# Tuning a minibinder against a HicA family toxin

Our target is an addiction module toxin of the HicA family, from Cyanophyceae. The site we are looking at spans helices, strands and an acidic loop.

Here is the target sequence: MPKLPRISGSEAVKALGRMGFYLDRQTGSHAVLKKPLVNESEEPCGEVVCVVPLHRELKTGTLAGVLKQAQVNPEEFISNL

And here is the starting design, a helical minibinder of 83 residues: SRRELFRELLQLIRRLAGRMSPELARRLERGLRVVYVLAPKGDPHARDAVQQFRDLLRELERENPDVFREMRREGREILRRVQ

Here is the predicted structure of the unmutated complex.
Amino acid sequence: MPKLPRISGSEAVKALGRMGFYLDRQTGSHAVLKKPLVNESEEPCGEVVCVVPLHRELKTGTLAGVLKQAQVNPEEFISNL
Amino acid sequence: SRRELFRELLQLIRRLAGRMSPELARRLERGLRVVYVLAPKGDPHARDAVQQFRDLLRELERENPDVFREMRREGREILRRVQ
Repeated sequence: MPKLPRISGSEAVKALGRMGFYLDRQTGSHAVLKKPLVNESEEPCGEVVCVVPLHRELKTGTLAGVLKQAQVNPEEFISNL
Repeated sequence: SRRELFRELLQLIRRLAGRMSPELARRLERGLRVVYVLAPKGDPHARDAVQQFRDLLRELERENPDVFREMRREGREILRRVQ
């Protein structure tokens, strides 16, 4: 895990959006994001779901957990900030 | 069919990927996938997905207008053929 920056929940949502997630819903202090998946035949085959707390600053442990749930490469995530 | 359209447009992006930044190419592929999955469901987020894809195309136009014009021209031909 590379050194993660201290960013806002909103900044994390935007970066994940650049990585193929869309905002499914916002439930008060959290955003639920989904990334659609397709198989080798280009058929929809599910989705990855992650939940981003919408704090002004995410603790790095919280962000690490979000990235693990999202199944994204942390270095790629940082490049999308 | 919608799947055929998605496949053709994805292949177009991939053919042109060497003439744009790797990050922009990946974002275009991901954006197209989101539009493809959301559009047929009447999903309330489909409009936002389309707008985000259009924003990526504007970024492509700024980065390399010749590649953008070729993608637009070829994309229109695909849309016409795959009806």

Every structure and outcome here is computed by a model, with no binding measured.

At the start, the binder's first helix meets the target's loop at Glu42 and Glu43. Its second helix stretches from target Arg18 and Glu76 across to Tyr22, Pro36 and Val38, and its third touches the target strand from Tyr22 to Asp24. We compare each candidate with the best design so far, which we call the reference.

## 1. L38I/H45F

With L38I/H45F, predicted affinity decreases. In the starting design, binder Leu38 and His45 both rest on target Tyr22, and the histidine hydrogen-bonds to the target backbone at Leu23 and Asp24. Phenylalanine cannot make such bonds, but the candidate has no reliable pose, and either substitution could be responsible.

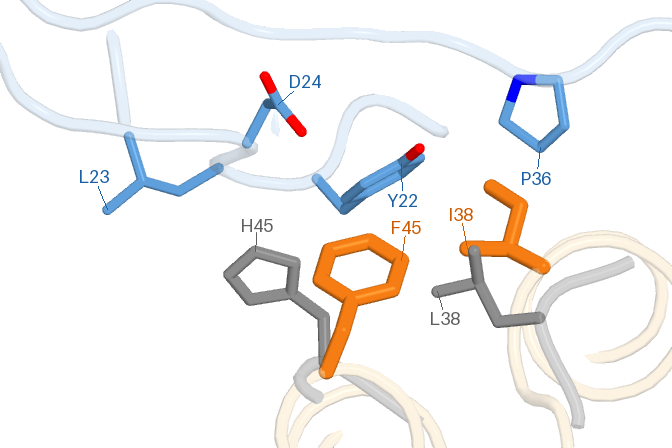
L38I/H45F laid onto the reference pose, with old side chains gray, new ones orange, and target Tyr22, Leu23, Asp24 and Pro36 blue. Throughout, dashed lines are the polar contacts of just the one model drawn; some don't hold up in repeat predictions, and the text doesn't count them.

## 2. R3Y/L38V

The R3Y/L38V candidate is predicted to bind worse. Binder Arg3 forms a salt bridge with target Glu43, which a neutral tyrosine cannot keep, and valine has less reach than leucine toward target Tyr22. Both are plausible costs, although the new contacts are uncertain.

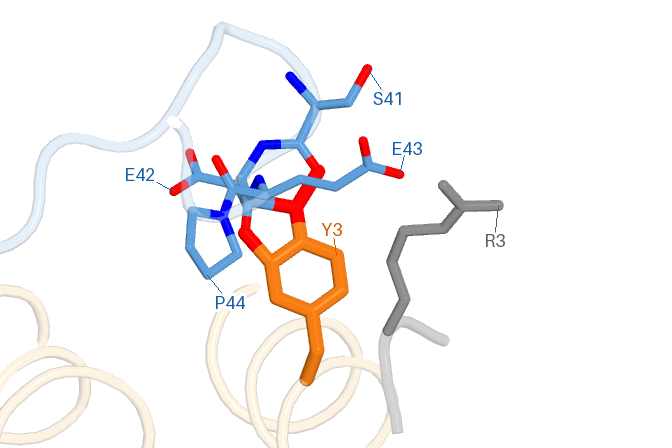
R3Y beside the target loop from Ser41 to Pro44.

## 3. R27E/R33L

R27E/R33L leaves predicted affinity about the same, so we keep the reference. There, binder Arg27 lies against the like-charged target Arg18, and binder Arg33 against target Val38. Glutamate and leucine sound like suitable partners, but with no dependable pose, the contacts cannot tell us why nothing is gained.

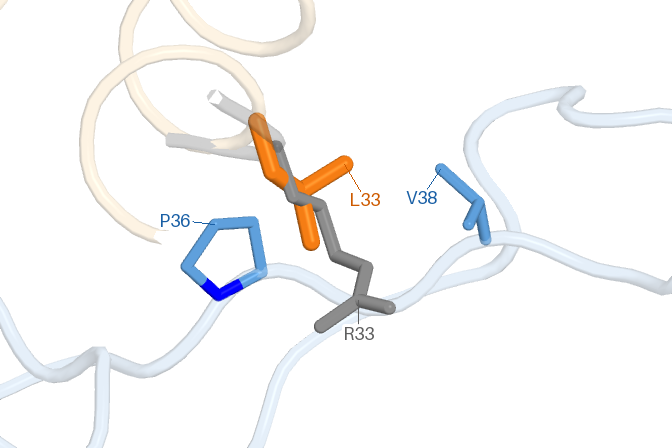
R33L with target Pro36 and Val38.

## 4. Y36F

For Y36F, the predicted effect is negative. Tyr36, on the binder's second helix, sits among target Val38, Glu42 and Pro44 and hydrogen-bonds to the Glu42 backbone. Phenylalanine lacks only the hydroxyl, so we can infer that this bond matters, though the new ring's placement is unsure.

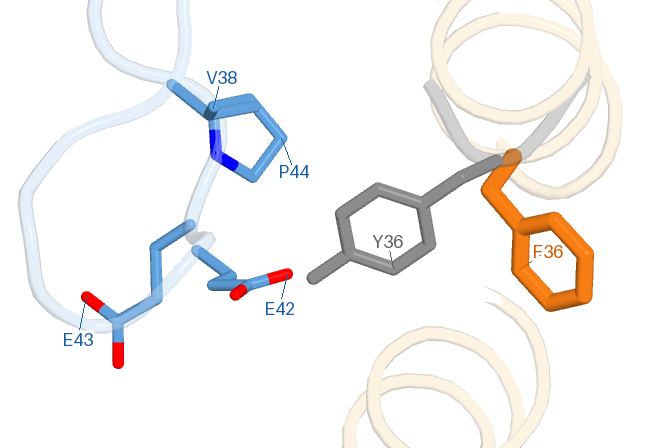
Y36F among target Val38, Glu42, Glu43 and Pro44.

## 5. R7D

The R7D candidate is inferior by the score. Arg7, on the binder's first helix, only grazes target Ser41 and Glu42, and the aspartate cannot be placed with confidence. Perhaps a negative charge is unwelcome so near the acidic loop.

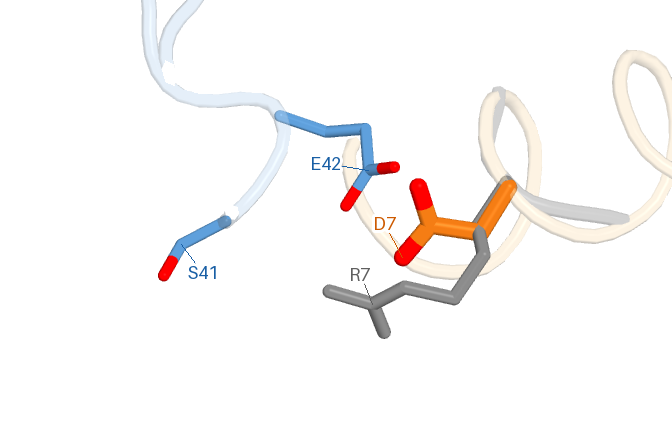
R7D laid onto the reference pose, near target Ser41 and Glu42.

## 6. L38Y

Predicted affinity decreases with L38Y. The binder's leucine offers a compact nonpolar surface to target Tyr22. A larger, more polar ring may fit that space poorly, but we have no trustworthy pose to check this against.

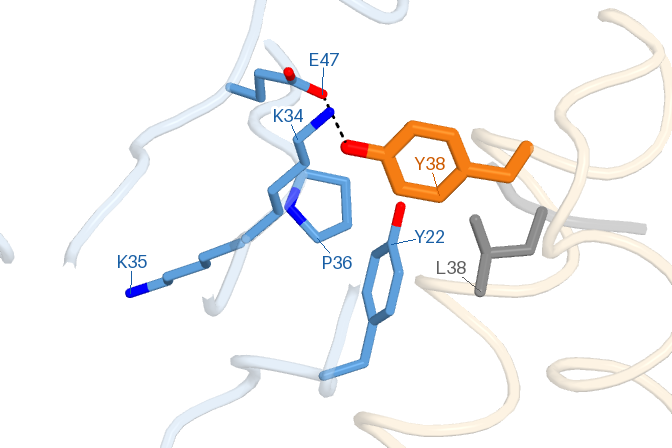
L38Y with target Tyr22, Lys34, Lys35, Pro36 and Glu47.

## 7. R3Y/Y36F

Taken together, R3Y/Y36F has a negative predicted effect. The binder gives up the charge that pairs with target Glu43 and the hydroxyl that reaches the backbone of target Glu42. The new arrangement is unresolved, but the result agrees with Y36F alone.

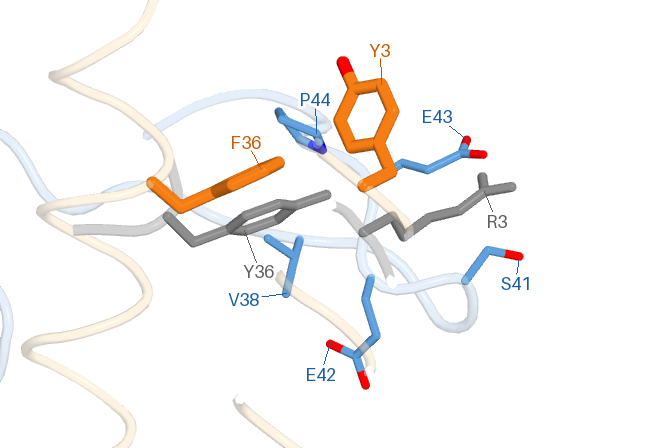
R3Y/Y36F beside target Val38 and the loop from Ser41 to Pro44.

## 8. R27N/V34P

With R27N/V34P, predicted affinity increases greatly, and this candidate becomes the reference. Binder Asn27 still lies against target Arg18, now without a like charge, and adds a hydrogen bond to target Asn80. Binder Pro34 keeps valine's contact with target Pro36 but lets go of Tyr22.

Nearby, binder Glu23 engages target Ser79 and Asn80, and binder Arg26 forms a salt bridge with target Glu76, while binder Tyr36 leaves target Pro44. Relieved repulsion and a proline-induced adjustment of the second helix could both contribute; we cannot separate them.

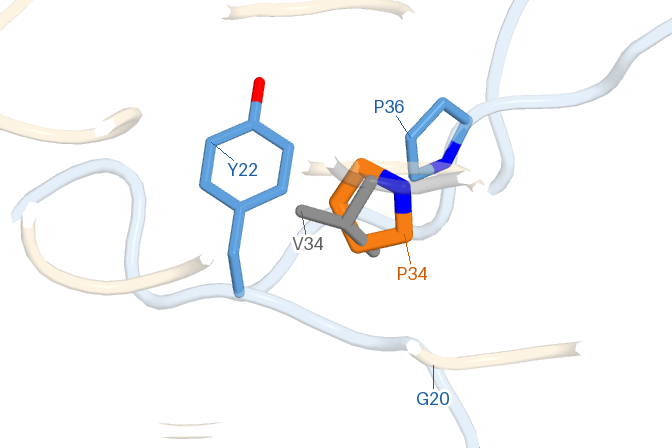
V34P with target Gly20, Tyr22 and Pro36.

## 9. H45N/Q52Y

The H45N/Q52Y candidate is predicted to bind far worse. Both positions, on the binder's third helix, hydrogen-bond to the target backbone in the reference: His45 to target Leu23 and Asp24, Gln52 to target Phe21. A shorter asparagine and a bulky tyrosine may miss that geometry, although no reliable pose confirms it.

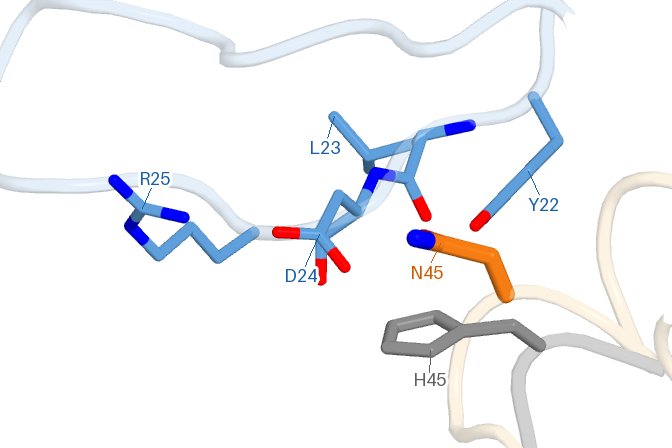
H45N laid onto the reference pose, alongside target Tyr22 through Arg25.

## 10. R7L/R33K

R7L/R33K is far inferior by the score. In this reference, binder Arg7 forms a salt bridge with target Glu42, which leucine merely touches. Binder Lys33 retains target Val38 but loses arginine's contact with Leu37. The bridge from binder Arg3 to target Glu43 also disappears, so weaker charge pairing with the loop may outweigh the contacts gained elsewhere.

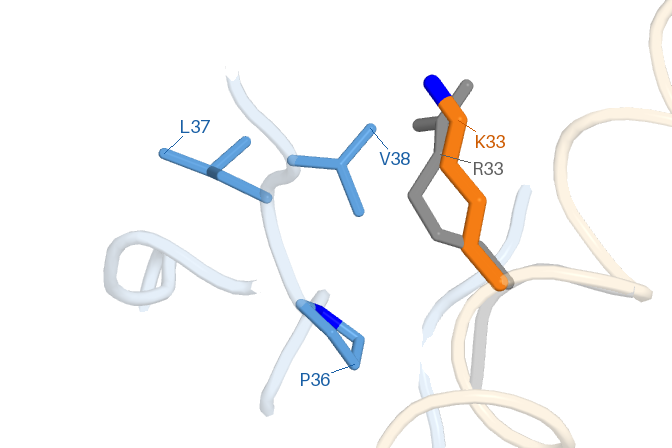
R33K with target Pro36, Leu37 and Val38.

## 11. F6R/E59K

Predicted affinity decreases sharply with F6R/E59K. Binder Phe6 leans on target Glu42, whereas arginine finds no lasting partner. On the third helix, binder Glu59 has a salt bridge with target Arg18, and lysine puts a like charge there instead. New contacts, including bridges from binder Asp55 to target Lys14 and Arg18, apparently fail to compensate.

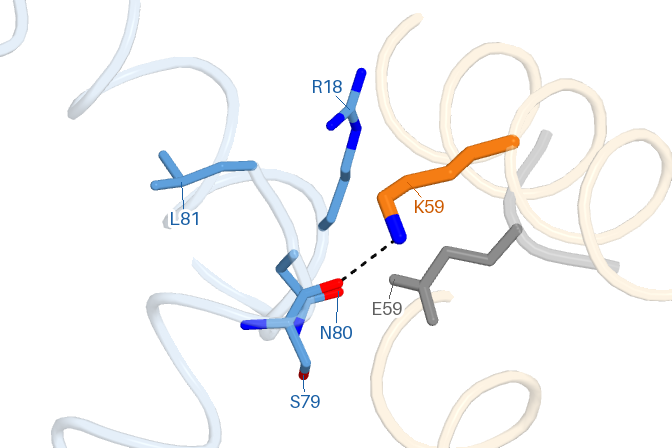
E59K near target Arg18, Ser79, Asn80 and Leu81, with the old binder laid onto the new pose.

## 12. E23R

The E23R candidate is predicted to bind better, and we carry it forward. At this position on the binder's second helix, arginine keeps the hydrogen bond to target Asn80, loses the one to Ser79, and now lies against both residues. Binder Arg7 also settles against target Glu42. The added packing may explain the gain, as may a positive charge near target Glu76.

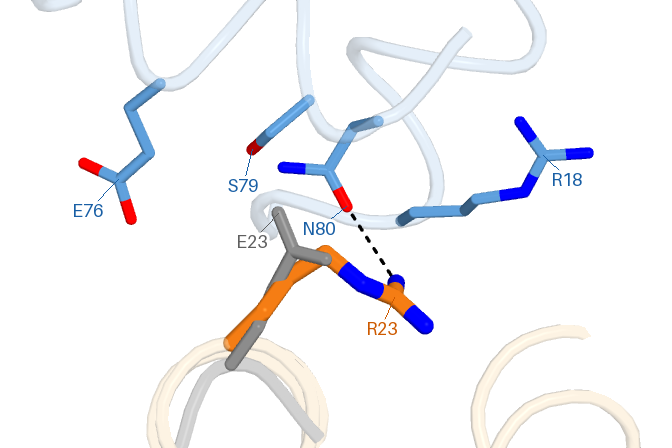
E23R with target Arg18, Glu76, Ser79 and Asn80.

## 13. L38V/Q52M

L38V/Q52M has a strongly negative predicted effect. Binder Val38 still touches target Tyr22. Binder Met52 lies against target Gly17 and Arg18, but glutamine's hydrogen bond to the backbone of target Phe21 is gone. Extra packing seems a poor exchange for that bond, though the smaller valine may share the blame.

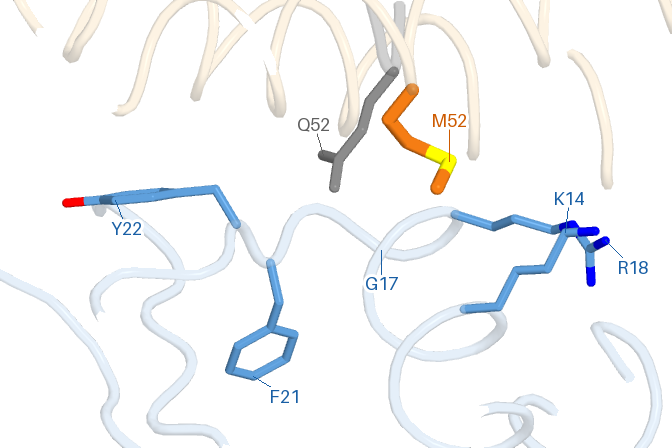
Q52M with target Lys14, Gly17, Arg18, Phe21 and Tyr22.

## 14. R23N/V37M

With R23N/V37M, the design is predicted to bind much worse. Binder Asn23 holds the hydrogen bond to target Asn80 but lacks arginine's packing. Binder Met37 meets target Pro36 and Pro44 just as valine does, while its neighbour Tyr36 loses target Val38. Shorter reach at one position or crowding at the other could be the cause.

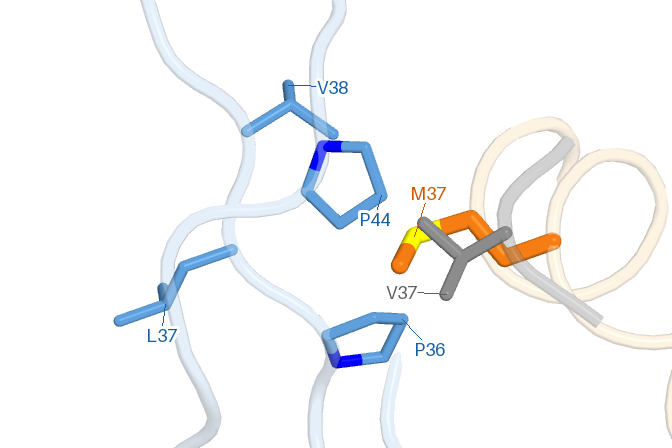
V37M among target Pro36, Leu37, Val38 and Pro44.

## 15. R30N/D48Q

R30N/D48Q is superior by the score and becomes the reference. Binder Asn30 stays on target Met19 but gives up arginine's salt bridge to Glu76, against which binder Arg26 now packs. On the third helix, binder Asp48 has no regular partner, whereas the longer glutamine reaches target Tyr22 and Leu23. It hydrogen-bonds to the Leu23 backbone as binder His45 releases that bond. This fuller contact with the strand plausibly helps, though neither substitution is tested alone.

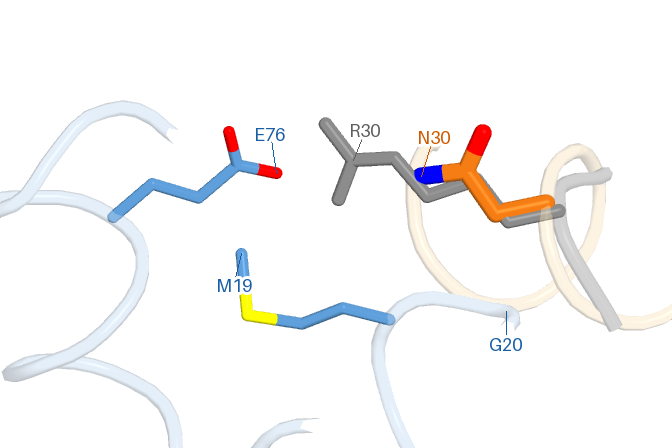
R30N with target Met19, Gly20 and Glu76.

## 16. R23S/Q52H

For R23S/Q52H, predicted affinity decreases. Binder Ser23 scarcely reaches target Ser79 and Asn80, where arginine packs and bonds. Binder His52 keeps target Gly17 but loses the Phe21 backbone bond. Either loss could account for the result, despite new salt bridges elsewhere.

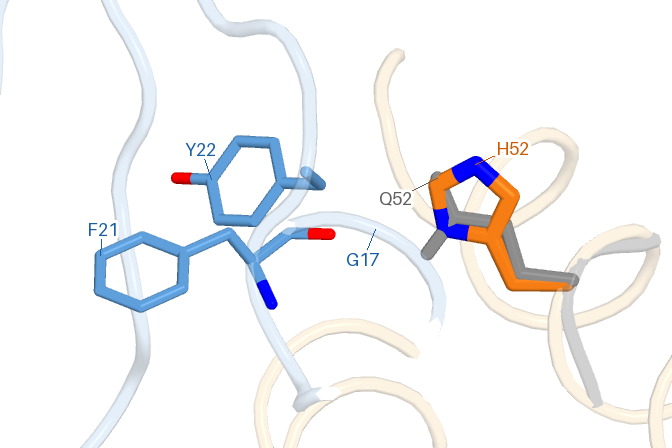
Q52H beside target Gly17, Phe21 and Tyr22.

## 17. F6L

The predicted effect of F6L is negative. Binder Phe6 now spans target Val38 and Glu42, and leucine reaches only Glu42. Since this substitution comes alone, it suggests that the ring's breadth matters beyond simply being hydrophobic.

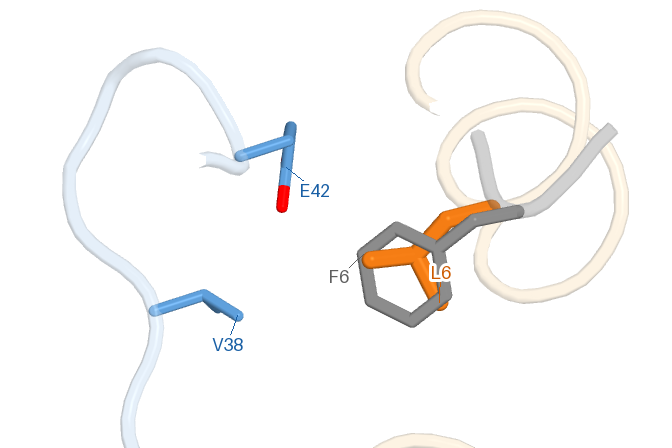
F6L with target Val38 and Glu42.

## 18. F6V/R7Q

The F6V/R7Q candidate is predicted to bind worse. Valine loses the ring's hold on target Val38 and Glu42, while binder Gln7, like the arginine, only brushes the loop. Binder Leu10 and Arg33 pick up contacts with target Glu42, seemingly too little to compensate. The result fits what we saw with F6L.

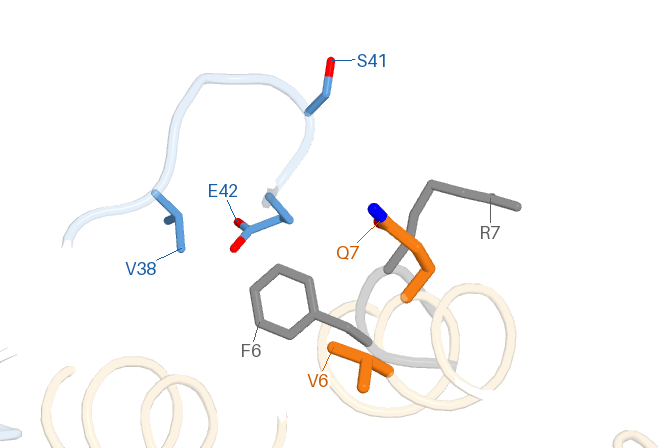
F6V/R7Q near target Val38, Ser41 and Glu42.

## 19. F6Y

With F6Y, predicted affinity is essentially unchanged, and the reference keeps phenylalanine. Tyrosine covers target Val38 and Glu42 in the same way, which suggests that the ring does the work and the hydroxyl adds little.

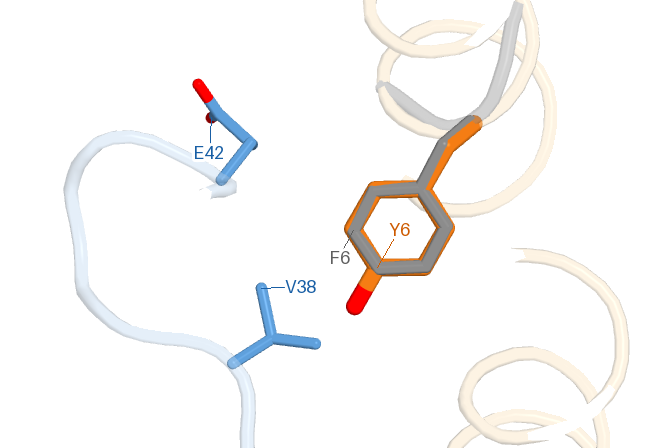
F6Y against target Val38 and Glu42.

## What this target wants from a binder

The best design overall is candidate 15, which carries E23R/R27N/R30N/V34P/D48Q. Its interface is modelled with confidence, and it is predicted to bind far better than the start.

Here is its sequence: SRRELFRELLQLIRRLAGRMSPRLARNLENGLRPVYVLAPKGDPHARQAVQQFRDLLRELERENPDVFREMRREGREILRRVQ

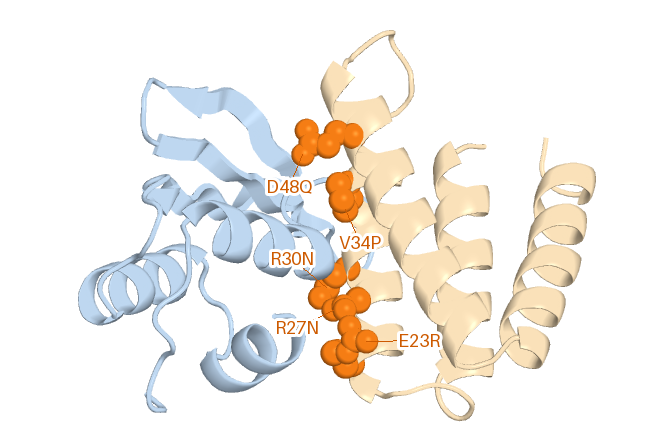
The whole final complex, with the target pale blue, the binder pale orange, and side chains that differ from the start as orange spheres.

At the target's acidic loop, the predictions favor an aromatic ring at binder position 6 and a tyrosine at 36, able to bond to the backbone. Arginines at binder positions 3 and 7 also appear worth keeping.

Facing the target's helices, they favor a long arginine at binder position 23 and a neutral asparagine at 27, both bonding to target Asn80. Binder Arg26 pairs with target Glu76, and binder Asn30 rests on target Met19. In the middle, the favored design uses modest nonpolar side chains, Pro34, Val37 and Leu38, against the target's Pro36, Pro44 and Tyr22, with binder Arg33 lying on target Val38.

Along the target backbone from Phe21 to Asp24, they favor polar side chains with enough reach to hydrogen-bond: binder His45, Gln48 and Gln52.

Many of these preferences rest on paired substitutions, so they remain inferences. With that caution, the predictions argue against removing the ring at binder position 6, putting tyrosine at 38, placing like charges beside target Arg18 or the acidic loop, and trading hydrogen bonds to the target backbone for packing alone.